# Side-chain changes in a minibinder against a bacterial CENP-V/GFA domain-containing protein

The site on this bacterial CENP-V/GFA domain-containing protein poses a mixed chemical problem. Its strands present nonpolar and aromatic side chains, bordered by charged residues and exposed backbone. A binder has to cover the nonpolar surface while finding partners for any polar groups it shields from water.

Target sequence: MYDGSCLCQKVKYTLLSEPGDFGYCHCISCRKASGSAHGANAPVNRQHFVLTAGKEVLREFESSPGMFRAFCSHCGSPIYAWRTEHPEVLGIRLGTLDTPLHKTAREHRFVAEKASWESIEDRLPQYSQASTAK

Starting 94-residue minibinder: QSLLERLKEMSEEEAMEELEKEYEKMAEEHEEFDKERWKEAFEEAQKKGLSKREAAIIFIIILKNANDAARGVLSMPVEELVRLLLHIKKNYFQ

Predicted complex (target, then binder):
């Protein structure tokens, strides 16, 4: 099981399964949602996400049609995101994990939107848009 | 004072009474909630070393924090519920 929390510790969750494979997303929305050079988000089955604290401060907003982003309203930590096209999947903001995750990012996506101040120094595959792999 | 801190002040009897209220609420609001499955998980967790009070407090926390995003716990198999209870105990009780 994987435990996670927000910065202020008011939101706490447990994942019953390991987060799936992930890449770094350099799109503008992911950069703004994370406040960083990229998003690092991994898929989890919604049924395996258990909120253990902070229902009263966990807020969602629709950042674009069919795209919902959840965050702690007290400290601002992003927790997860999901799409109405695939409501069974949550994209977990890996920066909120407290349990060590022993897998690493497999690729960079949307590098055409990469921050001007970011330099990619690894050998991971880079895609100008979404990955062509499924 | 956090929800956990308030619940830790409850006696076993108070926690069991509060848990019954949460069961009634969940059964009324959610068809996928099966009180008997949760009672089975409760009994199995005690066989593995959770006190009745600890199990009640943890179940109250889970049920009070269930929302649309986290409703999967309401239909969780007994074995998974027991593993979850034992895991949360490590986080909340020493």
């Amino acid at each position: 099981m994987y435990d996670g929390s927000c910065l202020c510790q008011k939101v706490k969750y447990t994942l019953l399964s390991e987060p799936g494979d992930f890449g770094y997303c350099h799109c503008i929305s992911c950069r703004k949602a994370s406040g960083s050079a990229h998003g690092a988000n991994a898929p989890v089955n919604r049924q395996h996400f258990v909120l253990t604290a902070g229902k009263e401060v966990l807020r969602e907003f629709e950042s674009s049609p069919g795209m919902f982003r959840a965050f702690c309203s007290h400290c601002g930590s992003p927790i997860y995101a999901w799409r109405t096209e695939h409501p069974e999947v949550l994209g977990i903001r890996l920066g909120t994990l407290d349990t060590p995750l022993h897998k690493t990012a497999r690729e960079h996506r949307f590098v055409a939107e990469k921050a001007s101040w970011e330099s990619i120094e690894d050998r991971l595959p880079q895609y100008s848009q979404a990955s062509t792999a499924k | 004072q956090s929800l956990l801190e308030r619940l830790k002040e409850m006696s076993e009897e108070e926690a069991m009474e509060e848990l019954e209220k949460e069961y009634e609420k969940m059964a009324e609001e959610h068809e996928e909630f099966d009180k008997e499955r949760w009672k089975e998980a409760f009994e199995e967790a005690q066989k593995k070393g959770l006190s009745k009070r600890e199990a009640a407090i943890i179940f109250i926390i889970i049920l009070k924090n269930a929302n649309d995003a986290a409703r999967g716990v309401l239909s969780m198999p007994v074995e998974e519920l027991v593993r979850l209870l034992l895991h949360i105990k490590k986080n909340y009780f020493q």

All structures and binding changes described here are computational predictions, not experimental observations. Each candidate is made from, and compared with, the parent sequence, meaning the best design up to that point.

## Helix 6, helix 4 and the adjoining loop

Against the target, the R83M candidate is predicted to perform on par with the parent sequence. In binder helix 6, both arginine and methionine rest against target Met1, which suggests that this contact does not need a charge. Arg83 stays in the binder.

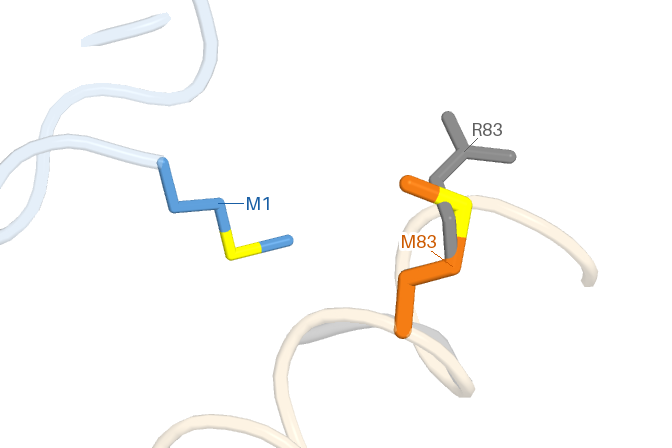
R83M beside target Met1, with the old side chain in gray, the new one in orange and the target in blue. Each close-up shows one of several predicted models, with close polar atoms joined by dashes; the discussion ignores those that don't recur across predictions.

Predicted affinity for the D68Y candidate goes down sharply. Binder Asp68, in the loop after helix 4, only grazes target Arg46. The tyrosine version yields no reliable model of the complex, so contacts cannot explain the loss, and the change is dropped.

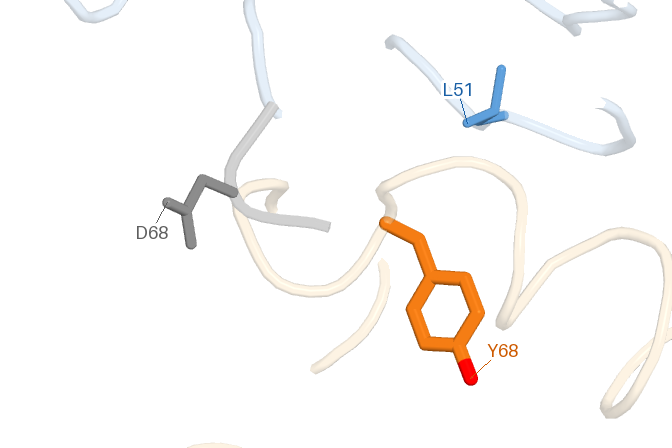
D68Y, overlaid on the parent's pose, with target Leu51.

With N65R, A66E and I88E, the binder is expected to bind far less avidly. In the parent, Asn65 on helix 4 lies against target Leu51, Thr52 and Ala53 and hydrogen-bonds to the backbone of Gly54 and Lys55. The backbone of binder Ala66 bonds to target Lys55, and binder Ile88 touches target Thr52. Added bulk and charge may disrupt this close fit, but the candidate cannot be placed with confidence and no single change can be blamed. None is kept.

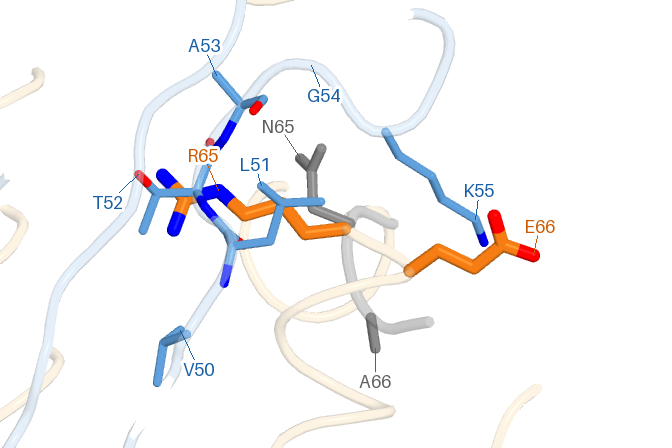
N65R and A66E, overlaid on the parent's pose, along target Val50 to Lys55.

If N91K is made in this binder, predicted binding goes up. Asn91 on helix 6 hydrogen-bonds to Asp3 on a target strand, whereas lysine lies against that aspartate and forms a salt bridge. Either the charge or the longer side chain could account for the gain. Lys91 joins the parent sequence.

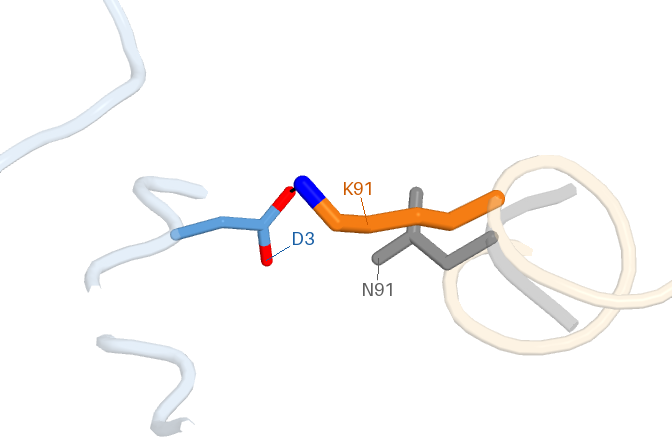
N91K beside target Asp3.

After L50M, A69V and R83K, computed affinity is about the same. Binder loop position 50 makes no lasting target contact with either side chain. Binder Val69 keeps alanine's contact with target Tyr80 and adds Leu90, while binder Lys83 largely withdraws from target Met1. These effects may be small or may cancel, and the parent sequence stands.

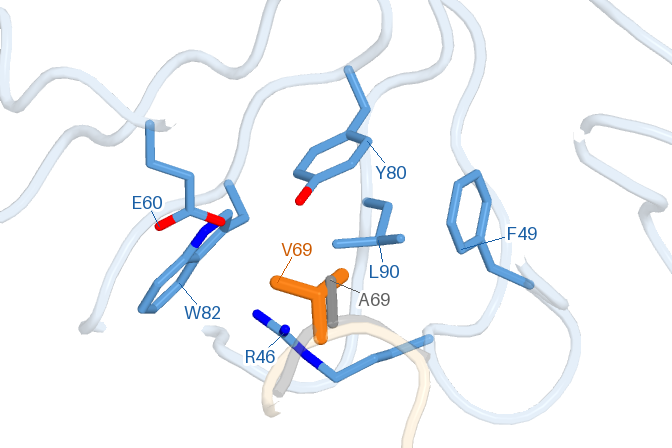
A69V among target residues including Phe49, Tyr80 and Leu90.

All told, D68Y, now made alongside Lys91, gives a candidate predicted to bind more weakly. The tyrosine only brushes target Arg46 and Trp82, so the ring apparently finds too little surface to repay the loss of a small, acidic loop residue. Binder Leu84 gains contact with target Leu16, but the change is again discarded.

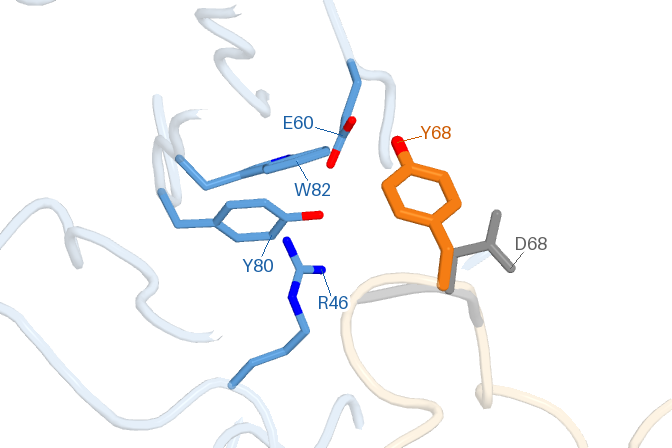
D68Y with target Arg46, Glu60, Tyr80 and Trp82.

## The target's strands and neighboring backbone

The candidate carrying I61Y, I62M and H87I performs far worse than the parent sequence in the prediction. On the parent's helix 4, Ile61 sits against target Thr52 and Ile62 skims target Val50 and Leu51. Its His87, on helix 6, contacts target Met1 and hydrogen-bonds to Asp3. Losing that bond or crowding the strand could be responsible, but there is no dependable pose to inspect. All three changes are dropped.

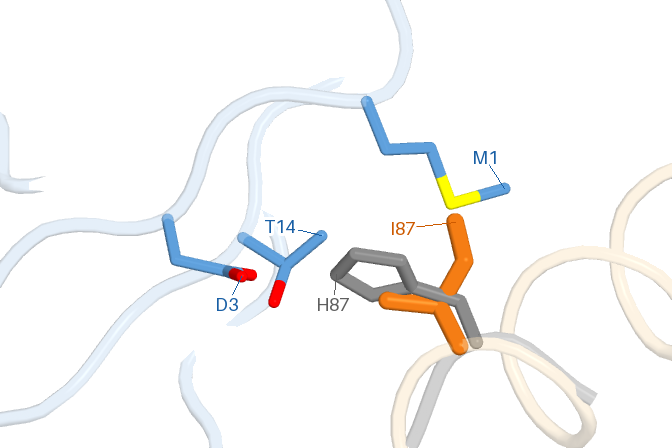
H87I, overlaid on the parent's pose, with target Met1, Asp3 and Thr14.

Predicted affinity for the A70R, M76Y and L84P candidate falls steeply. The parent's loop residues Ala70 and Met76 touch target Phe49 and Leu16, respectively, and its Leu84 covers target Met1, Thr14 and Val50. Proline may distort helix 6, and the larger loop residues may not fit. The bound arrangement is too uncertain to separate these causes, and the parent sequence is retained.

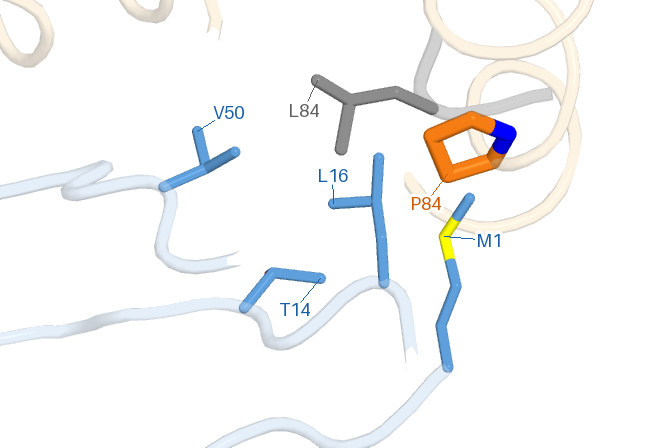
L84P, overlaid on the parent's pose, with target Met1, Thr14, Leu16 and Val50.

With N65E, N67D and K91R, the model suggests that the binder may well bind less avidly. Binder Glu65 keeps the hydrogen bond to the backbone of target Lys55 but loses those to Thr52 and Gly54, consistent with the loss of asparagine's amide donor. It also sits near the like-charged target Glu56. Binder Asp67 still touches target Lys55.

Binder Arg91 preserves the salt bridge and adds a hydrogen bond to target Thr14, but approaches the positive target Lys12. Elsewhere, binder Lys64 and Tyr92 gain hydrogen bonds, while Ala69 leaves target Tyr80. Repulsion at either site is a plausible cost, and the set is not kept.

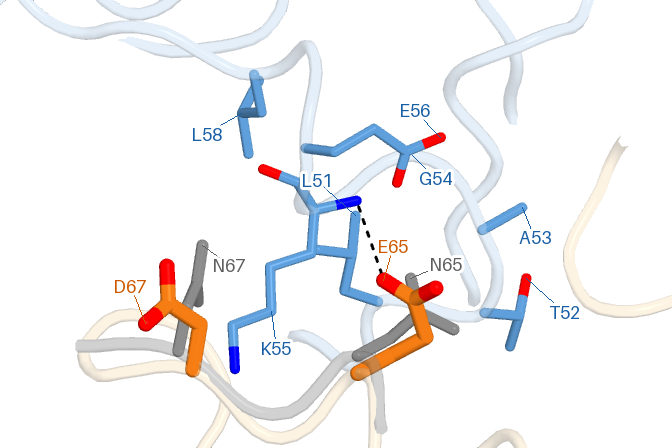
N65E and N67D with target Leu51 to Glu56 and Leu58.

If K91L is made, predicted binding stays put. Leucine remains against target Asp3 without a salt bridge, which suggests that the earlier gain over asparagine owes more to side-chain contact than to charge. The parent sequence keeps Lys91.

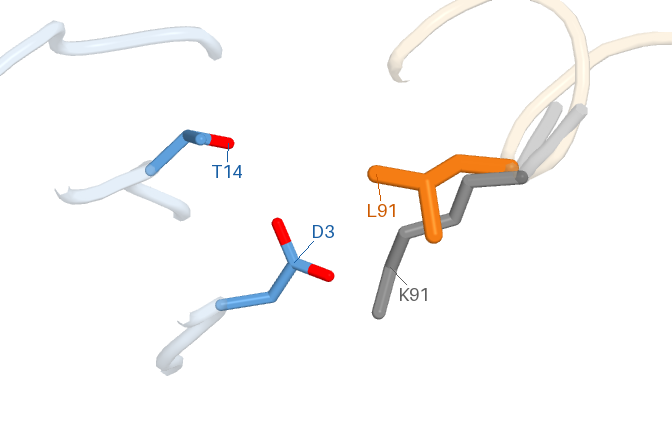
K91L with target Asp3 and Thr14.

After I61S, modelled affinity is lower. Serine trades isoleucine's packing against target Thr52 for a hydrogen bond to that residue's backbone. For a side chain this short, and one that favors helices poorly, the bond may be insufficient compensation. The change is not carried forward.

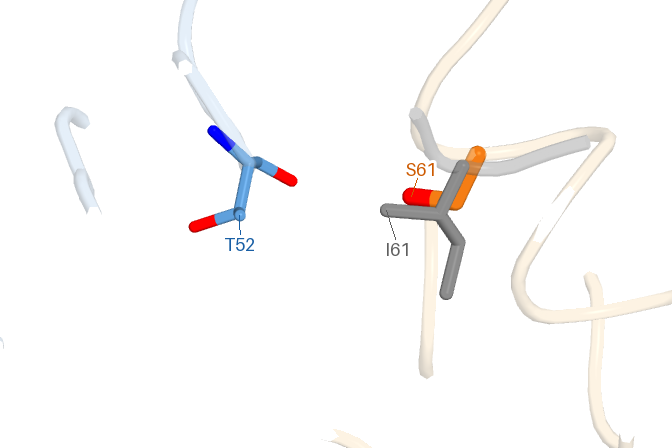
I61S beside target Thr52.

## The loop facing target Phe49, and the periphery

All told, the A70S candidate is predicted to bind more strongly. Serine keeps the loop's contact with target Phe49 and extends it to Val50, while binder Ala69 now also reaches Phe49. No new hydrogen bond to the target appears, so a closer seating of the loop is the likelier explanation. Ser70 enters the parent sequence.

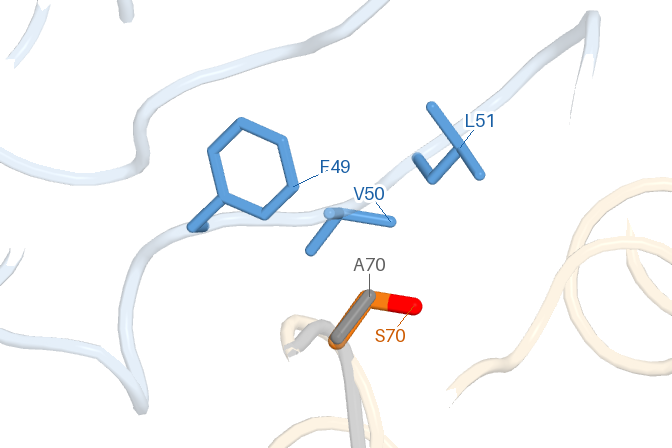
A70S with target Phe49, Val50 and Leu51.

Against the target, the Q46R candidate is computed to perform much like the parent sequence. Binder position 46 lies on helix 3, where neither glutamine nor arginine makes sustained contact with the target. Glutamine is retained.

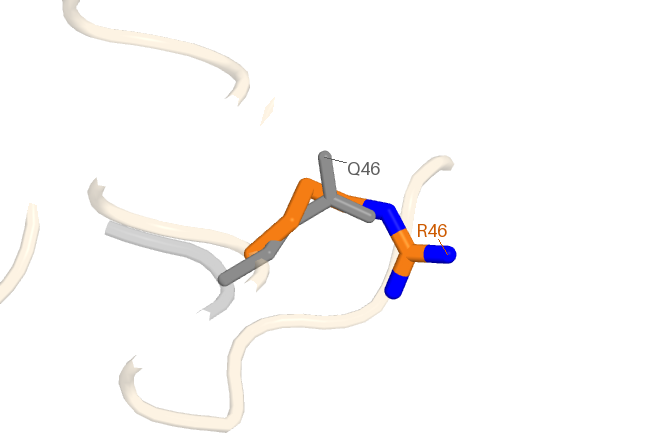
Q46R, with no target residue close enough to be drawn.

Predicted affinity for the A69V candidate stays about the same. Valine meets target Phe49 and Tyr80 just as alanine does, so its extra methyl groups seem to add little against these rings. The binder keeps Ala69.

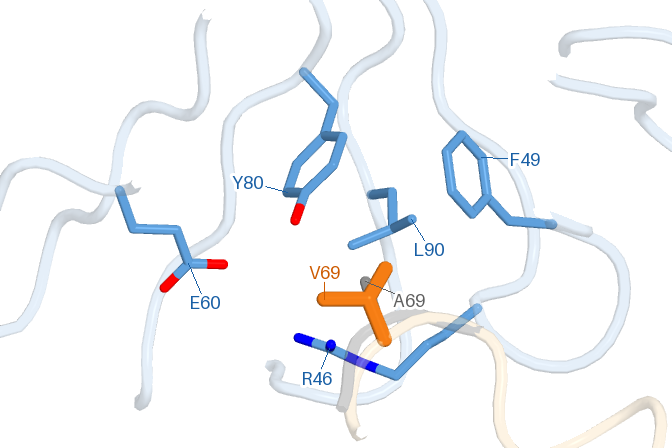
A69V with target Arg46, Phe49, Glu60, Tyr80 and Leu90.

## The helices around target Thr52

With I61Q, D68E and I88L, the binder is expected to bind far more avidly. Binder Gln61 replaces packing against target Thr52 with a hydrogen bond to its backbone, while Leu88 settles against the same threonine, which Ile88 only grazes in the parent. Binder Glu68, like aspartate, scarcely reaches target Arg46. Binder Asn65 gains contact with target Lys55, giving up Leu51 and its bond to Thr52.

Serine at position 61 also bonds to that backbone yet fares worse, so the bond alone is unlikely to explain the gain. Glutamine's length and leucine's fit may complement each other, although no candidate isolates them. All three changes are carried forward.

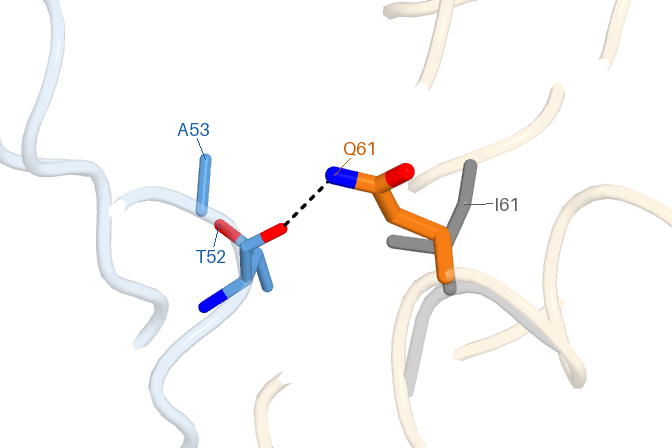
I61Q with target Thr52 and Ala53.

If I62L, G72K and Y92H are made, predicted binding drops sharply. Binder position 62 remains marginal, now brushing target Val50 and Thr52. On helix 5, Lys72 makes fuller contact with target Gln47 than glycine does, but its neighbor Val73 loses target Val50. Binder His92 gives up tyrosine's light touch on target Thr52. Although binder Gln61 and Asn65 regain contacts along that strand, uncovering Val50 may outweigh them. The cause cannot be assigned to one change, and none is kept.

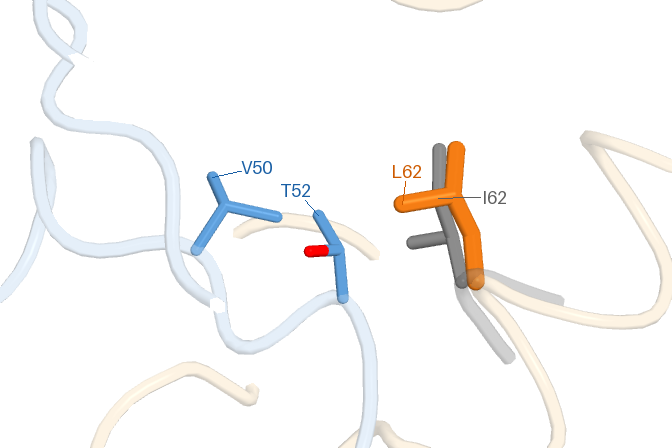
I62L with target Val50 and Thr52.

## The complete interface

The best design overall carries I61Q, D68E, A70S, I88L and N91K. It is predicted to bind far more strongly than the start, with a confidently modelled interface.

Final sequence: QSLLERLKEMSEEEAMEELEKEYEKMAEEHEEFDKERWKEAFEEAQKKGLSKREAAIIFIQILKNANEASRGVLSMPVEELVRLLLHLKKKYFQ

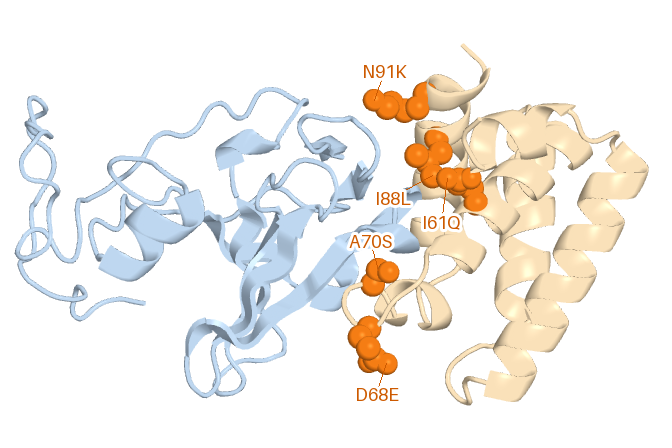
The final complex, with the target in pale blue, the binder in pale orange and side chains that differ from the start as orange spheres.

The predictions favor a binder that offers neutral amides to the target's exposed backbone, Gln61 to target Thr52 and Asn65 to target Gly54 and Lys55. Nonpolar binder residues cover the adjacent surface: Leu88 on target Thr52, Val73 on Val50, Met76 on Leu16, and Leu84 across Met1, Thr14 and Val50. Support for Gln61 and Leu88 comes only as a set with Glu68.

Near target Asp3, the favored design retains His87 for hydrogen bonding, and lysine or leucine serves about equally at binder position 91. Small residues suit the loop facing target Phe49 and Tyr80, with serine at 70 and alanine or valine at 69. Binder positions 46, 50 and 83 tolerate the changes tried.

The predictions disfavor tyrosine at binder position 68 and serine at 61. On the weaker evidence of combined changes, they also argue against charge at 65 or 88, proline within helix 6, and changes that draw binder Val73 away from target Val50.